Client: The target is a short-chain dehydrogenase/reductase (SDR) from Bacillaceae, possibly shown as a single domain. Enzymes of this family typically use NAD(H) or NADP(H) to carry out oxidation and reduction.
Target: MEENKKGAIVTGGASGIGRAICNELSSQNVFIVITDINKREGKAFEEKLNQDVLTSRFMYLDVTDYNCVERVIKEIYEEFGRLDYLFNNAGISMYGELYDMSIENWKEIIDINLWGVIYGTQIGYKIMKEQGFGHIINTASAAGLGPSPIASAYSTTKHAIVGLTTSLHYEAEEFGIKVSILCP
The binder is a 68-residue miniprotein, and this is the first template.
Starting binder: MSEDEELKLIVFFAKAAIKAAENIGGVLQILATVDDDGKITIKIYNAETDEEYVLDSVDEANEVLDKF

Co-folded model of the target and the binder:
């Protein structure tokens, strides 16, 4: 493996937008760490990407577990000596009128969509500040930019990600760190 | 929206994420809306330049994205 190769970590990388990000990166001489809770899908995708050349690795990652997020990111940083891209993309959709939502529903989506992004962002930003470079990309949603009837919990988490990411952008500039938000 | 159009949109957002990572480095807000007839509108807002693009197709959005 080339030690000078750029590296990317993608949460929720086995499906949806995360999988597409990994596919696009695979053609760009970037080593891709596919992370997801779905081990079967993640390993299958790793095998697909590695058919011609070793360009990816799957690692199990539950973004609701701070210690898991910290271990994965630091392990990759220690192994490769750099962290170029961190895509905090893992998340779930949740629909229902507020009246029908339980507190447990709220805790679940906040743990995944918000805390998962906070953990990745905190850990990645500290590493990148020490490096003097890096790029954090957080996946929010159109639901983070305006009202979303029957999706209030989901919209709440996505508005919070917008607030985090746009605020951090201004803090990060002086350290050579790029922070971007994607609102699908 | 058709399955083919959904895939195009997913790929577009993946490319947008990569472009934001490589070329823009700031806040890039992308909003896609799909009406009841399946017509898509894509808004791209670059907070660094305060520029907004309103596009009627994924192909047009990709063209703008390529300029970044």
């Amino acid at each position: 493996m080339e030690e000078n190769k750029k590296g990317a970590i993608v949460t929720g990388g086995a499906s949806g937008i995360g999988r597409a990000i990994c596919n696009e990166l695979s053609s760009q001489n970037v080593f891709i760490v596919i992370t997801d809770i779905n081990k079967r899908e993640g390993k299958a995708f790793e095998e697909k990407l590695n058919q011609d050349v070793l360009t990816s690795r799957f690692m199990y990652l539950d973004v609701t577990d701070y210690n898991c997020v910290e271990r994965v990111i630091k392990e990759i940083y220690e192994e490769f000596g750099r962290l170029d891209y961190l895509f905090n993309n893992a998340g779930i959709s949740m629909y229902g009128e507020l009246y029908d939502m339980s507190i447990e529903n709220w805790k679940e989506i906040i743990d995944i969509n918000l805390w998962g992004v906070i953990y990745g962002t905190q850990i990645g930003y500290k590493i990148m500040k020490e490096q003097g470079f890096g790029h954090i990309i957080n996946t929010a949603s159109a639901a983070g930019l305006g009202p979303s009837p029957i999706a209030s919990a989901y919209s709440t988490t996505k508005h919070a990600i917008v607030g985090l990411t746009t605020s951090l952008h201004y803090e990060a500039e002086e350290f050579g760190i790029k922070v971007s938000i994607l609102c699908p | 929206m058709s399955e083919d159009e959904e895939l195009k949109l997913i790929v577009f957002f993946a490319k947008a994420a990569i472009k934001a990572a490589e070329n823009i480095g700031g806040v890039l807000q992308i909003l896609a809306t799909v009406d009841d007839d399946g017509k898509i509108t894509i808004k791209i807002y670059n907070a660094e330049t305060d520029e907004e693009y309103v596009l009627d197709s994924v192909d047009e959005a990709n063209e703008v994205l390529d300029k970044f």
What does the site look like?

Consultant: It is a mostly greasy surface with a polar rim. Target helix residues I17, A20, I21, E24 and L25 lie near Y85, F87, H135 and I137, which sit on strands. Another target strand, K178 to C183, offers its backbone edge, with H169 and E173 nearby. The binder lays its first helix on the greasy part, through I10, F13, A14, A17, I18 and A21. Its first strand, around I30 and L31, runs beside the target's I181 to C183. Both the structures and the shifts in binding discussed here come from a computational model; none has been observed in an experiment.

Client: The first candidate makes two replacements on the binder helix, F13->M and A17->R. F13 packs against target L182 and P184, and A17 against target I21 and F87. What happens?

Consultant: It is expected to be a much weaker binder, so the template stays. The model finds no dependable placement for the altered interface, so there are no new contacts to read. A likely reason is that R17 brings a long, charged side chain to a greasy spot, though the candidate can't separate that from the loss of F13's ring.

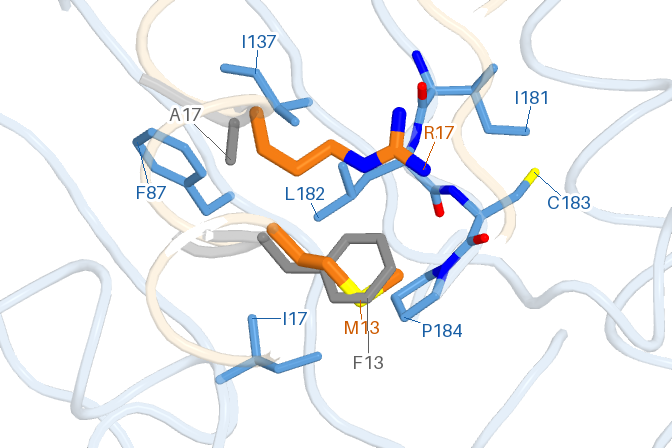
F13->M and A17->R laid onto the earlier design's pose, with the old side chains gray, the new ones orange, and target residues including F87, L182 and P184 blue. Each close-up shows one of several predicted models, with close polar atoms joined by dashes; the text follows the consensus of the predictions, so the two can differ.

Client: Next is a single replacement, Q29->E, on the binder's first strand. Q29 only grazes target L145, T166 and I181.

Consultant: Predicted affinity is about the same, and the template is kept. E29 rests against target L145. The old contact was slight, so there was probably little to lose, even with a negative charge added.

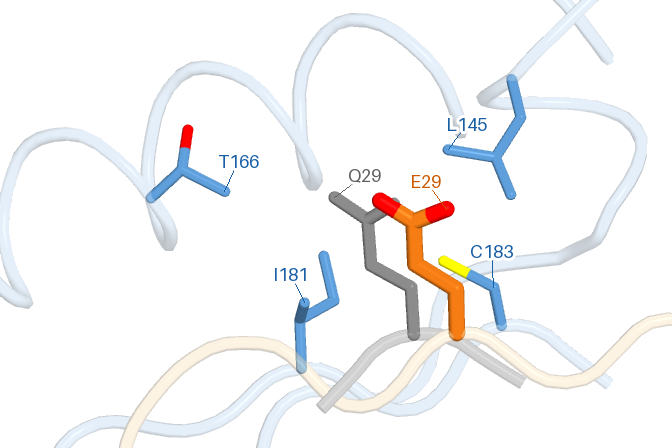
Q29->E on the binder strand, with target L145, T166, I181 and C183.

Client: Now two loop positions, G26->L and E48->H. The backbone of G26 hydrogen-bonds to target S180, while E48 makes only slight contact with target H169.

Consultant: Predicted affinity drops sharply, and the template doesn't change. Neither new residue gets a trustworthy position in the model. Leucine is far bulkier than glycine, which may disturb the loop beside S180, but the two replacements came together and the blame can't be assigned.

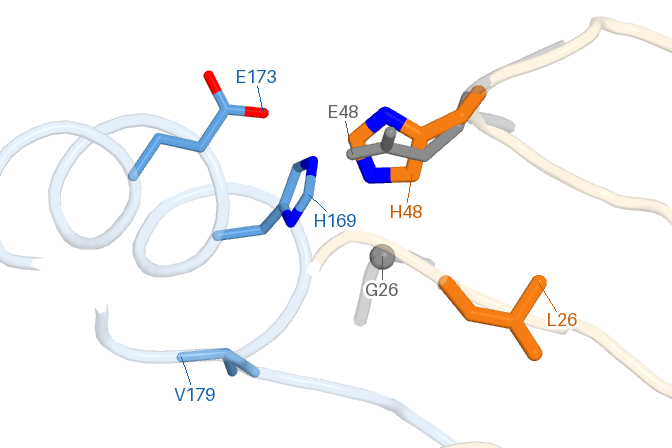
G26->L and E48->H laid onto the earlier design's pose, near target H169, E173 and V179.

Client: What about A16->H alone? A16 is on the binder helix and has a faint contact with target L182.

Consultant: This candidate is a far poorer predicted binder, and the template carries on unchanged. The model no longer commits to a binding arrangement. With just one replacement made, the effect belongs to H16: a larger, more polar side chain probably suits this tight place beside L182 badly.

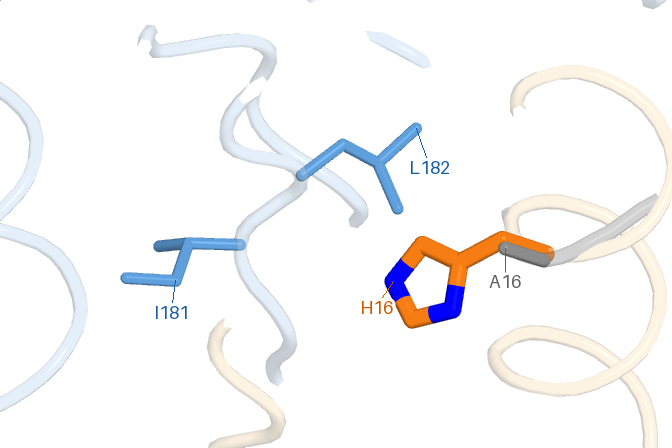
A16->H on the binder helix, with target I181 and L182.

Client: The following candidate combines F13->Y, A14->P and L28->A. F13 packs on target L182 and P184, A14 sits against target A20 and I21, and L28 on the strand lightly meets target I181 and L182.

Consultant: Much weaker binding is predicted, so none of the three is carried forward. No reliable interface emerges. Proline tends to break helices, and A14 lies within one, so P14 is a plausible culprit. The other two replacements could contribute as well.

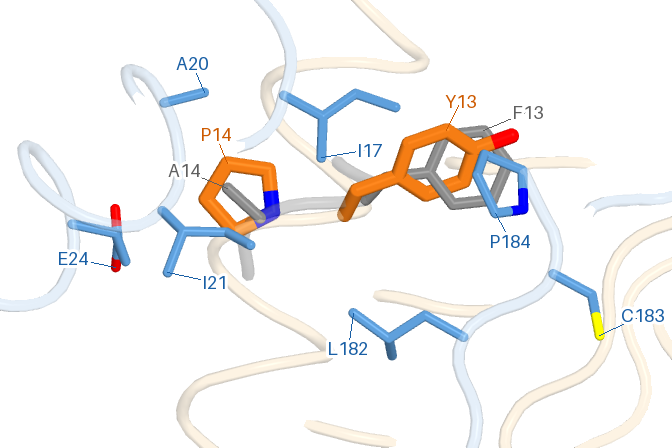
F13->Y and A14->P on the binder helix, near target residues including A20, I21, L182 and P184.

Client: Then A14->I, A21->V and G26->W. A14 touches target A20 and I21. A21 packs on target Y85, H135 and I137, and its backbone bonds to H135. The backbone of G26 bonds to target S180.

Consultant: Again the predicted affinity is far lower, and the template survives intact. The model can't place the new side chains with confidence. All three are larger than what they replace, so crowding is a reasonable guess, but it can't be pinned on any one of them.

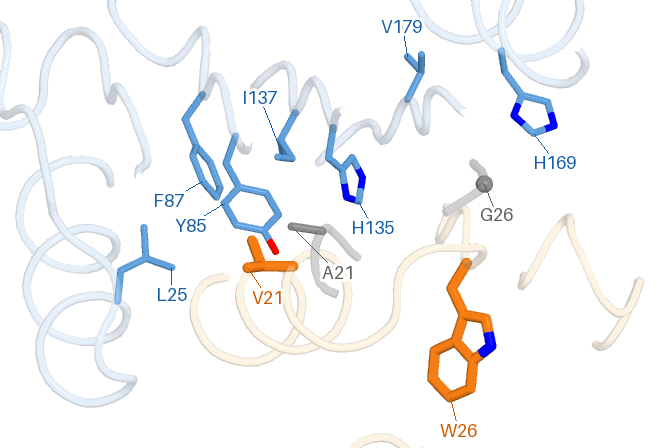
A21->V and G26->W, with target residues including Y85, H135, I137, H169 and V179.

Client: Here is E48->H by itself. As before, E48 makes only a slight contact with target H169.

Consultant: It is expected to be a weaker binder, by a clear margin but not a drastic one, and E48 stays. The binding pose becomes uncertain. Such a faint contact doesn't explain the drop well. One possibility is that this spot benefits from glutamate's negative charge, which histidine lacks.

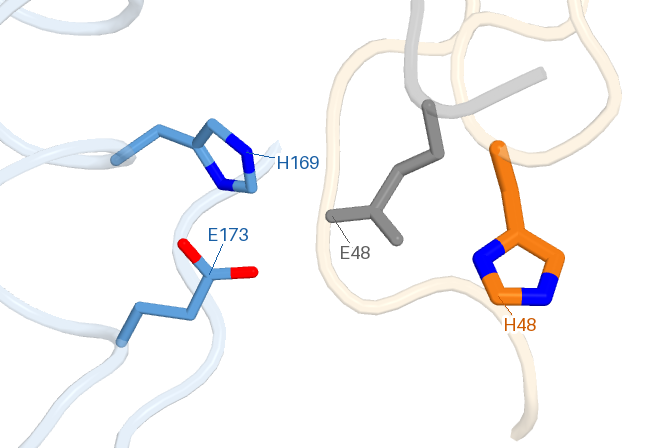
E48->H in the binder loop, with target H169 and E173.

Client: Another single replacement: V27->S, in the loop just before the binder's first strand. V27 packs on target H169.

Consultant: Predicted affinity increases greatly, and S27 joins the template. Its side chain hydrogen-bonds to the backbone of target V179. Elsewhere, F13 reaches target C183 and N23 reaches K178. A21's backbone bond moves from target H135 to Y85, while A21 loses I137 and K15 loses E24. The likely gain is that a small polar side chain can bond where valine could not.

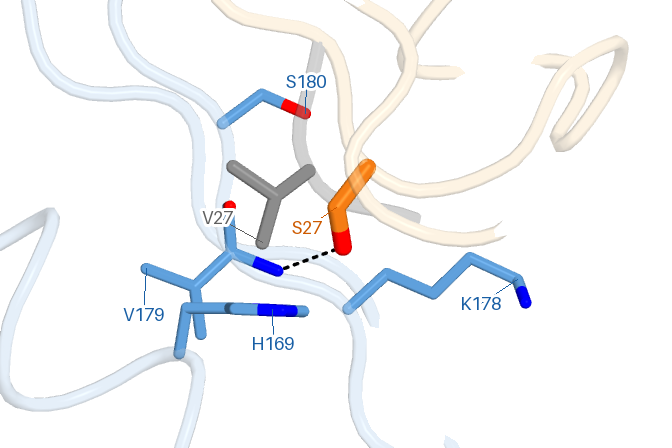
V27->S with the old binder laid onto the new pose, near target H169, K178, V179 and S180.

Client: With S27 in place, the next candidate carries I18->V, I30->V and A32->Q. I18 packs on target E24 and L25. I30 pairs backbone to backbone with target I181 and C183 and packs on L182. A32 pairs in the same way with C183.

Consultant: This is a better predicted binder, and all three replacements enter the template. V18 and V30 keep the contacts of the isoleucines. Q32 keeps its backbone pairing and adds packing on target P184, perhaps because its side chain is longer. On the other side of the ledger, N23 lets go of K178 and L31 of A142. The contacts don't show how the credit divides.

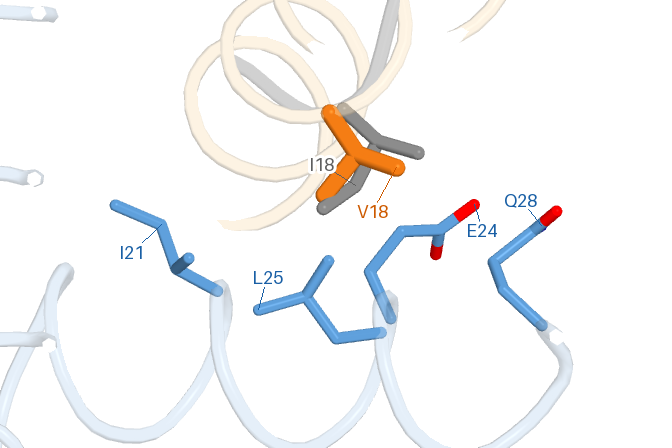
I18->V on the binder helix, with target I21, E24, L25 and Q28.

Client: Now S27->Y with L28->Y. S27 hydrogen-bonds to target H169 and to the backbone of V179. The backbone of L28 bonds to target S180 and pairs with I181.

Consultant: Predicted affinity falls steeply, so S27 and L28 remain. Y27 lies against target H169, V179 and S180 but makes neither of serine's hydrogen bonds. Y28 keeps the pairing with I181 and loses the bond to S180, and F13 comes away from L182. Tyrosine also has a hydroxyl, so its bulk is the likelier problem, though the two changes can't be untangled.

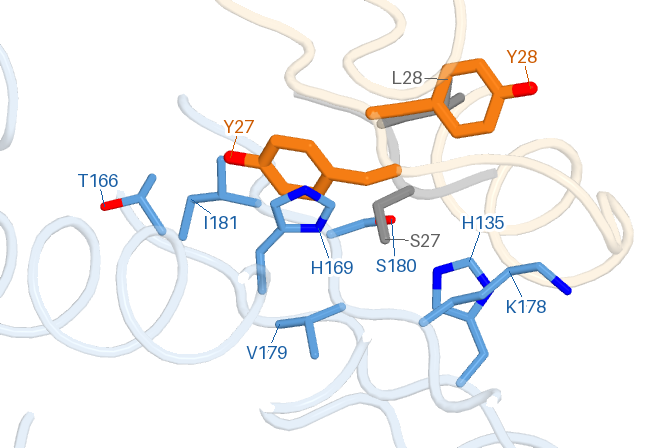
S27->Y and L28->Y, with target residues including H169, V179, S180 and I181.

Client: What of E22->F and G25->P? E22, near the end of the binder helix, packs on target Q28 and Y85. G25, in the loop, just brushes target K178.

Consultant: The candidate is expected to be a stronger binder, and both replacements are kept. F22 holds on to Q28 and Y85 and also covers target L25 and V30. P25 has no lasting contact with the target. A17 gains L182, while A21's backbone bond to Y85 disappears. A greasy aromatic ring probably suits L25 and V30 better than a charged glutamate does, but P25's share is unknown.

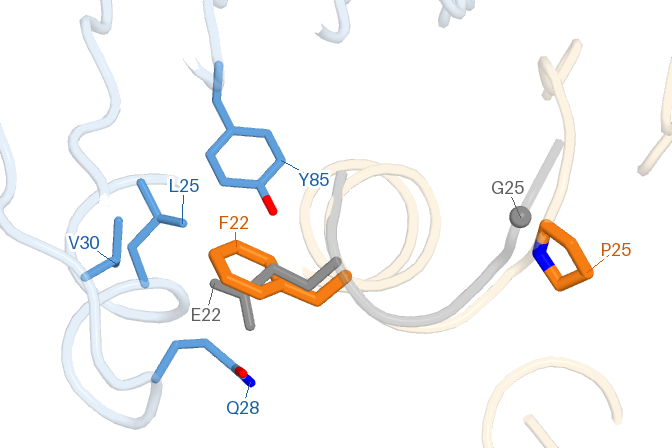
E22->F and G25->P, with target L25, Q28, V30 and Y85.

Client: Next come I10->V on the helix and L31->Y on the strand. I10 packs on target I17, and L31 on target L145 and C183.

Consultant: Predicted affinity decreases, and the template holds. Both new residues touch the same target residues as before; the listed loss is A17's contact with L182. V10 is smaller than isoleucine and may cover less of I17, but the contacts alone don't settle the matter.

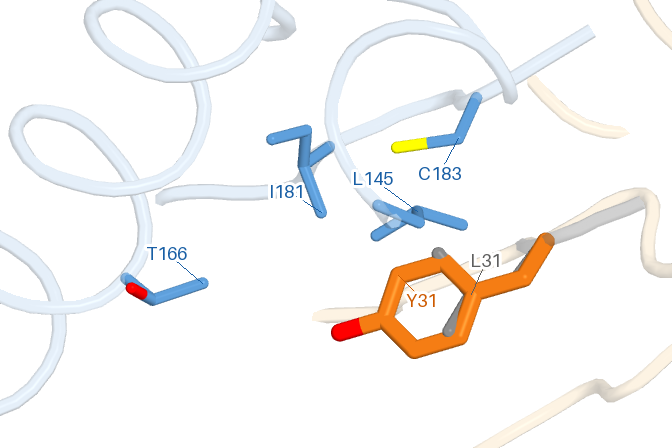
L31->Y on the binder strand, with target L145, T166, I181 and C183.

Client: A17->M, Q29->W and A47->Y are tried together. A17 packs on target I21, F87 and L182, Q29 on target I181, and A47, in a loop, on target H169.

Consultant: It is a poorer predicted binder, and the alanines and Q29 stay. M17 gains I137 but gives up I21. W29 adds L145 and T166, and Y47 still meets H169. K15 forms a salt bridge with target E24, and V18 moves from Q28 to I21. Meanwhile, A20's backbone bond to H135 and A21's packing on Y85 are lost. More contact at the replaced positions doesn't help here, perhaps because the added bulk disturbs neighbors.

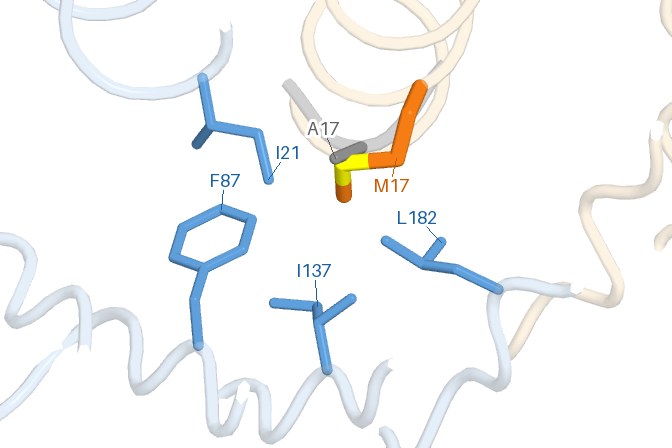
A17->M on the binder helix, with target I21, F87, I137 and L182.

Client: Consider F13->Y, V18->L and L31->V. F13 packs on target L182, C183 and P184, V18 on target E24, L25 and Q28, and L31 on target L145 and C183.

Consultant: Much lower affinity is predicted, and the template is left alone. L18 and V31 keep their predecessors' contacts. Y13 meets I17 but loses L182, and E48's salt bridge with target K178 is gone. Tyrosine's polar hydroxyl may be unwelcome near greasy L182, yet these changes seem modest for so large a drop.

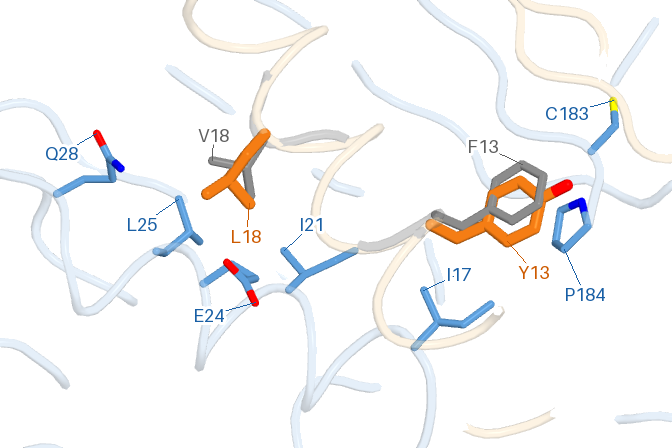
F13->Y and V18->L on the binder helix, with target residues including I17, E24, L25, C183 and P184.

Client: F13->Y appears again, now with A21->P and A47->E. F13 still packs on target L182, C183 and P184, A21 on target Y85, and A47 on target H169.

Consultant: The candidate is predicted to bind far more weakly, so the template is unaltered. No clear interface can be read from the model. Proline within the helix at position 21 is a plausible cause, but the company it keeps prevents a firm verdict.

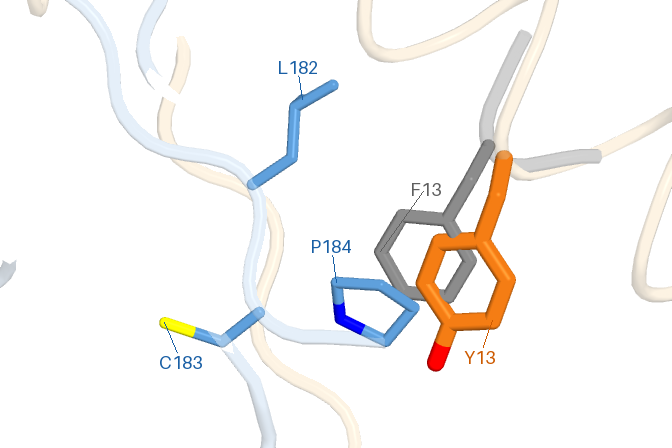
F13->Y laid onto the earlier design's pose, with target L182, C183 and P184.

Client: Two helix positions now: A14->E and A17->V. A14 packs on target A20 and I21, and A17 on target I21, F87 and L182.

Consultant: A large loss of predicted affinity follows, and both alanines stay. The model gives no settled pose. E14 would put a negative charge against greasy A20 and I21, which is the simplest explanation, although V17 could also matter.

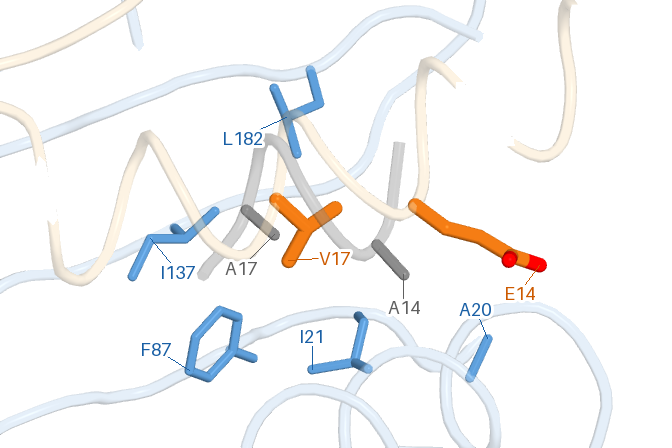
A14->E and A17->V on the binder helix, with target A20, I21, F87, I137 and L182.

Client: How about K15->R with A21->V? K15 packs on target E24, and A21 on target Y85.

Consultant: Predicted affinity is higher, and both replacements become part of the template. R15 remains beside E24 and keeps the positive charge. V21 still touches Y85 and now reaches F87, H135 and I137, while A20's backbone bond to H135 is lost. Valine's larger greasy surface is a likely contributor. The same A21->V sat in a much weaker candidate earlier, so its partners and the surrounding template matter.

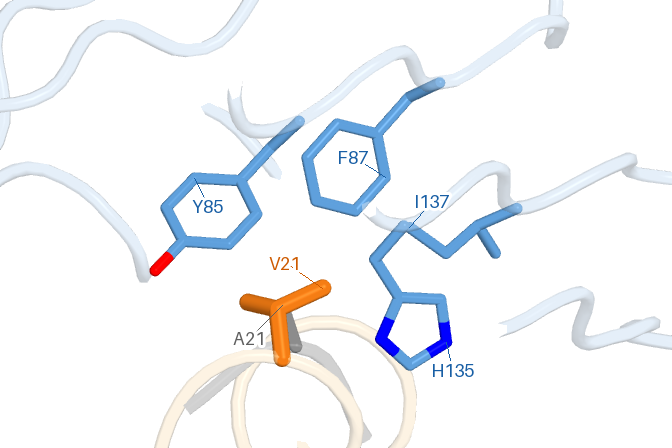
A21->V on the binder helix, with target Y85, F87, H135 and I137.

Client: And Q29->E with E48->D? Q29 packs on target I181. E48 packs on target K178 and forms a salt bridge with it, but also lies close to E173, which has the same charge.

Consultant: Predicted affinity barely moves, and the template keeps Q29 and E48. E29 still packs on I181. D48 loses the contact and salt bridge with K178 and remains near E173. Aspartate is shorter, which may explain the lost reach; the model evidently puts little net price on it in this pairing.

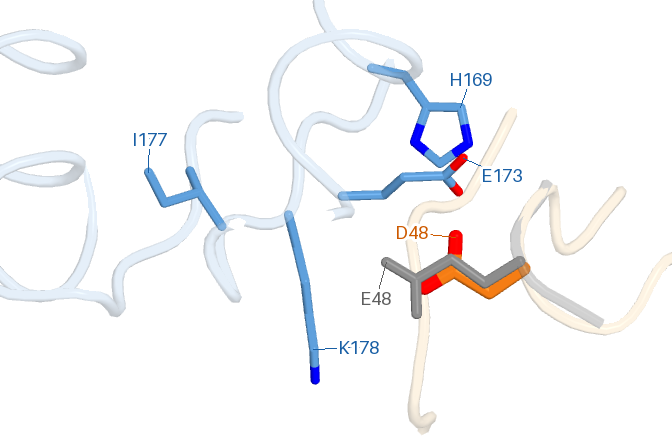
E48->D in the binder loop, with target H169, E173, I177 and K178.

Client: Where does that leave the template?

Consultant: The best design overall is the one that took in K15->R and A21->V. It also carries V27->S, I18->V, I30->V, A32->Q, E22->F and G25->P, and it is predicted to bind far more strongly than the starting binder.
Final binder: MSEDEELKLIVFFARAAVKAVFNIPGSLQVLQTVDDDGKITIKIYNAETDEEYVLDSVDEANEVLDKF

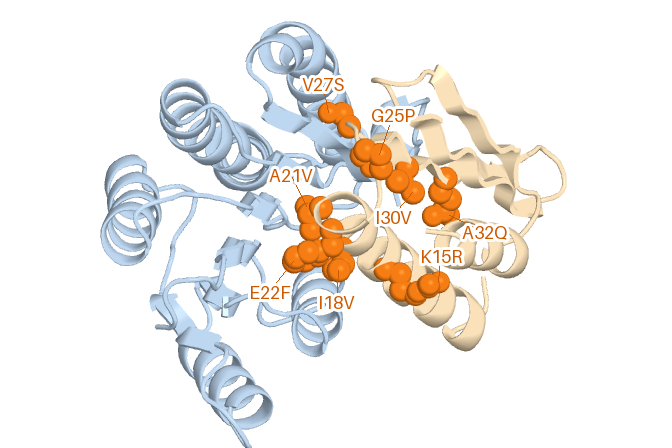
The whole final complex, with the target pale blue, the binder pale orange, and the side chains that differ from the start shown as orange spheres.

Client: So what does this target want from a binder?

Consultant: The predictions favor a closely fitted, greasy helix face. I10 meets target I17, and F13 covers L182, C183 and P184. Every candidate that changed F13 is predicted to be much weaker, though always with other replacements present. A14 and A17 are best left small: each larger or charged substitute came in a losing combination. A16 gives the cleanest warning, since histidine there fails on its own.

Toward the end of the helix, more greasy surface is favored: V21 against Y85, F87, H135 and I137, and F22 against L25, Q28, V30 and Y85. V18 fits beside E24 and L25, and a positive charge at position 15 suits E24.

At position 27, a small side chain that can hydrogen-bond is the clearest single gain, with S27 reaching H169 and the backbone of V179. Beyond it, the strand should keep its backbone pairing with I181 and C183, with L28 and L31 left greasy, V30 on L182 and Q32 on P184. Position 29 tolerates glutamate.

At position 48, an acid is favored over histidine near K178. What to avoid is proline inside the helix, charge against the greasy patch, and bulk at the small helix positions or at S27. Where replacements were made together, these remain leanings rather than rules.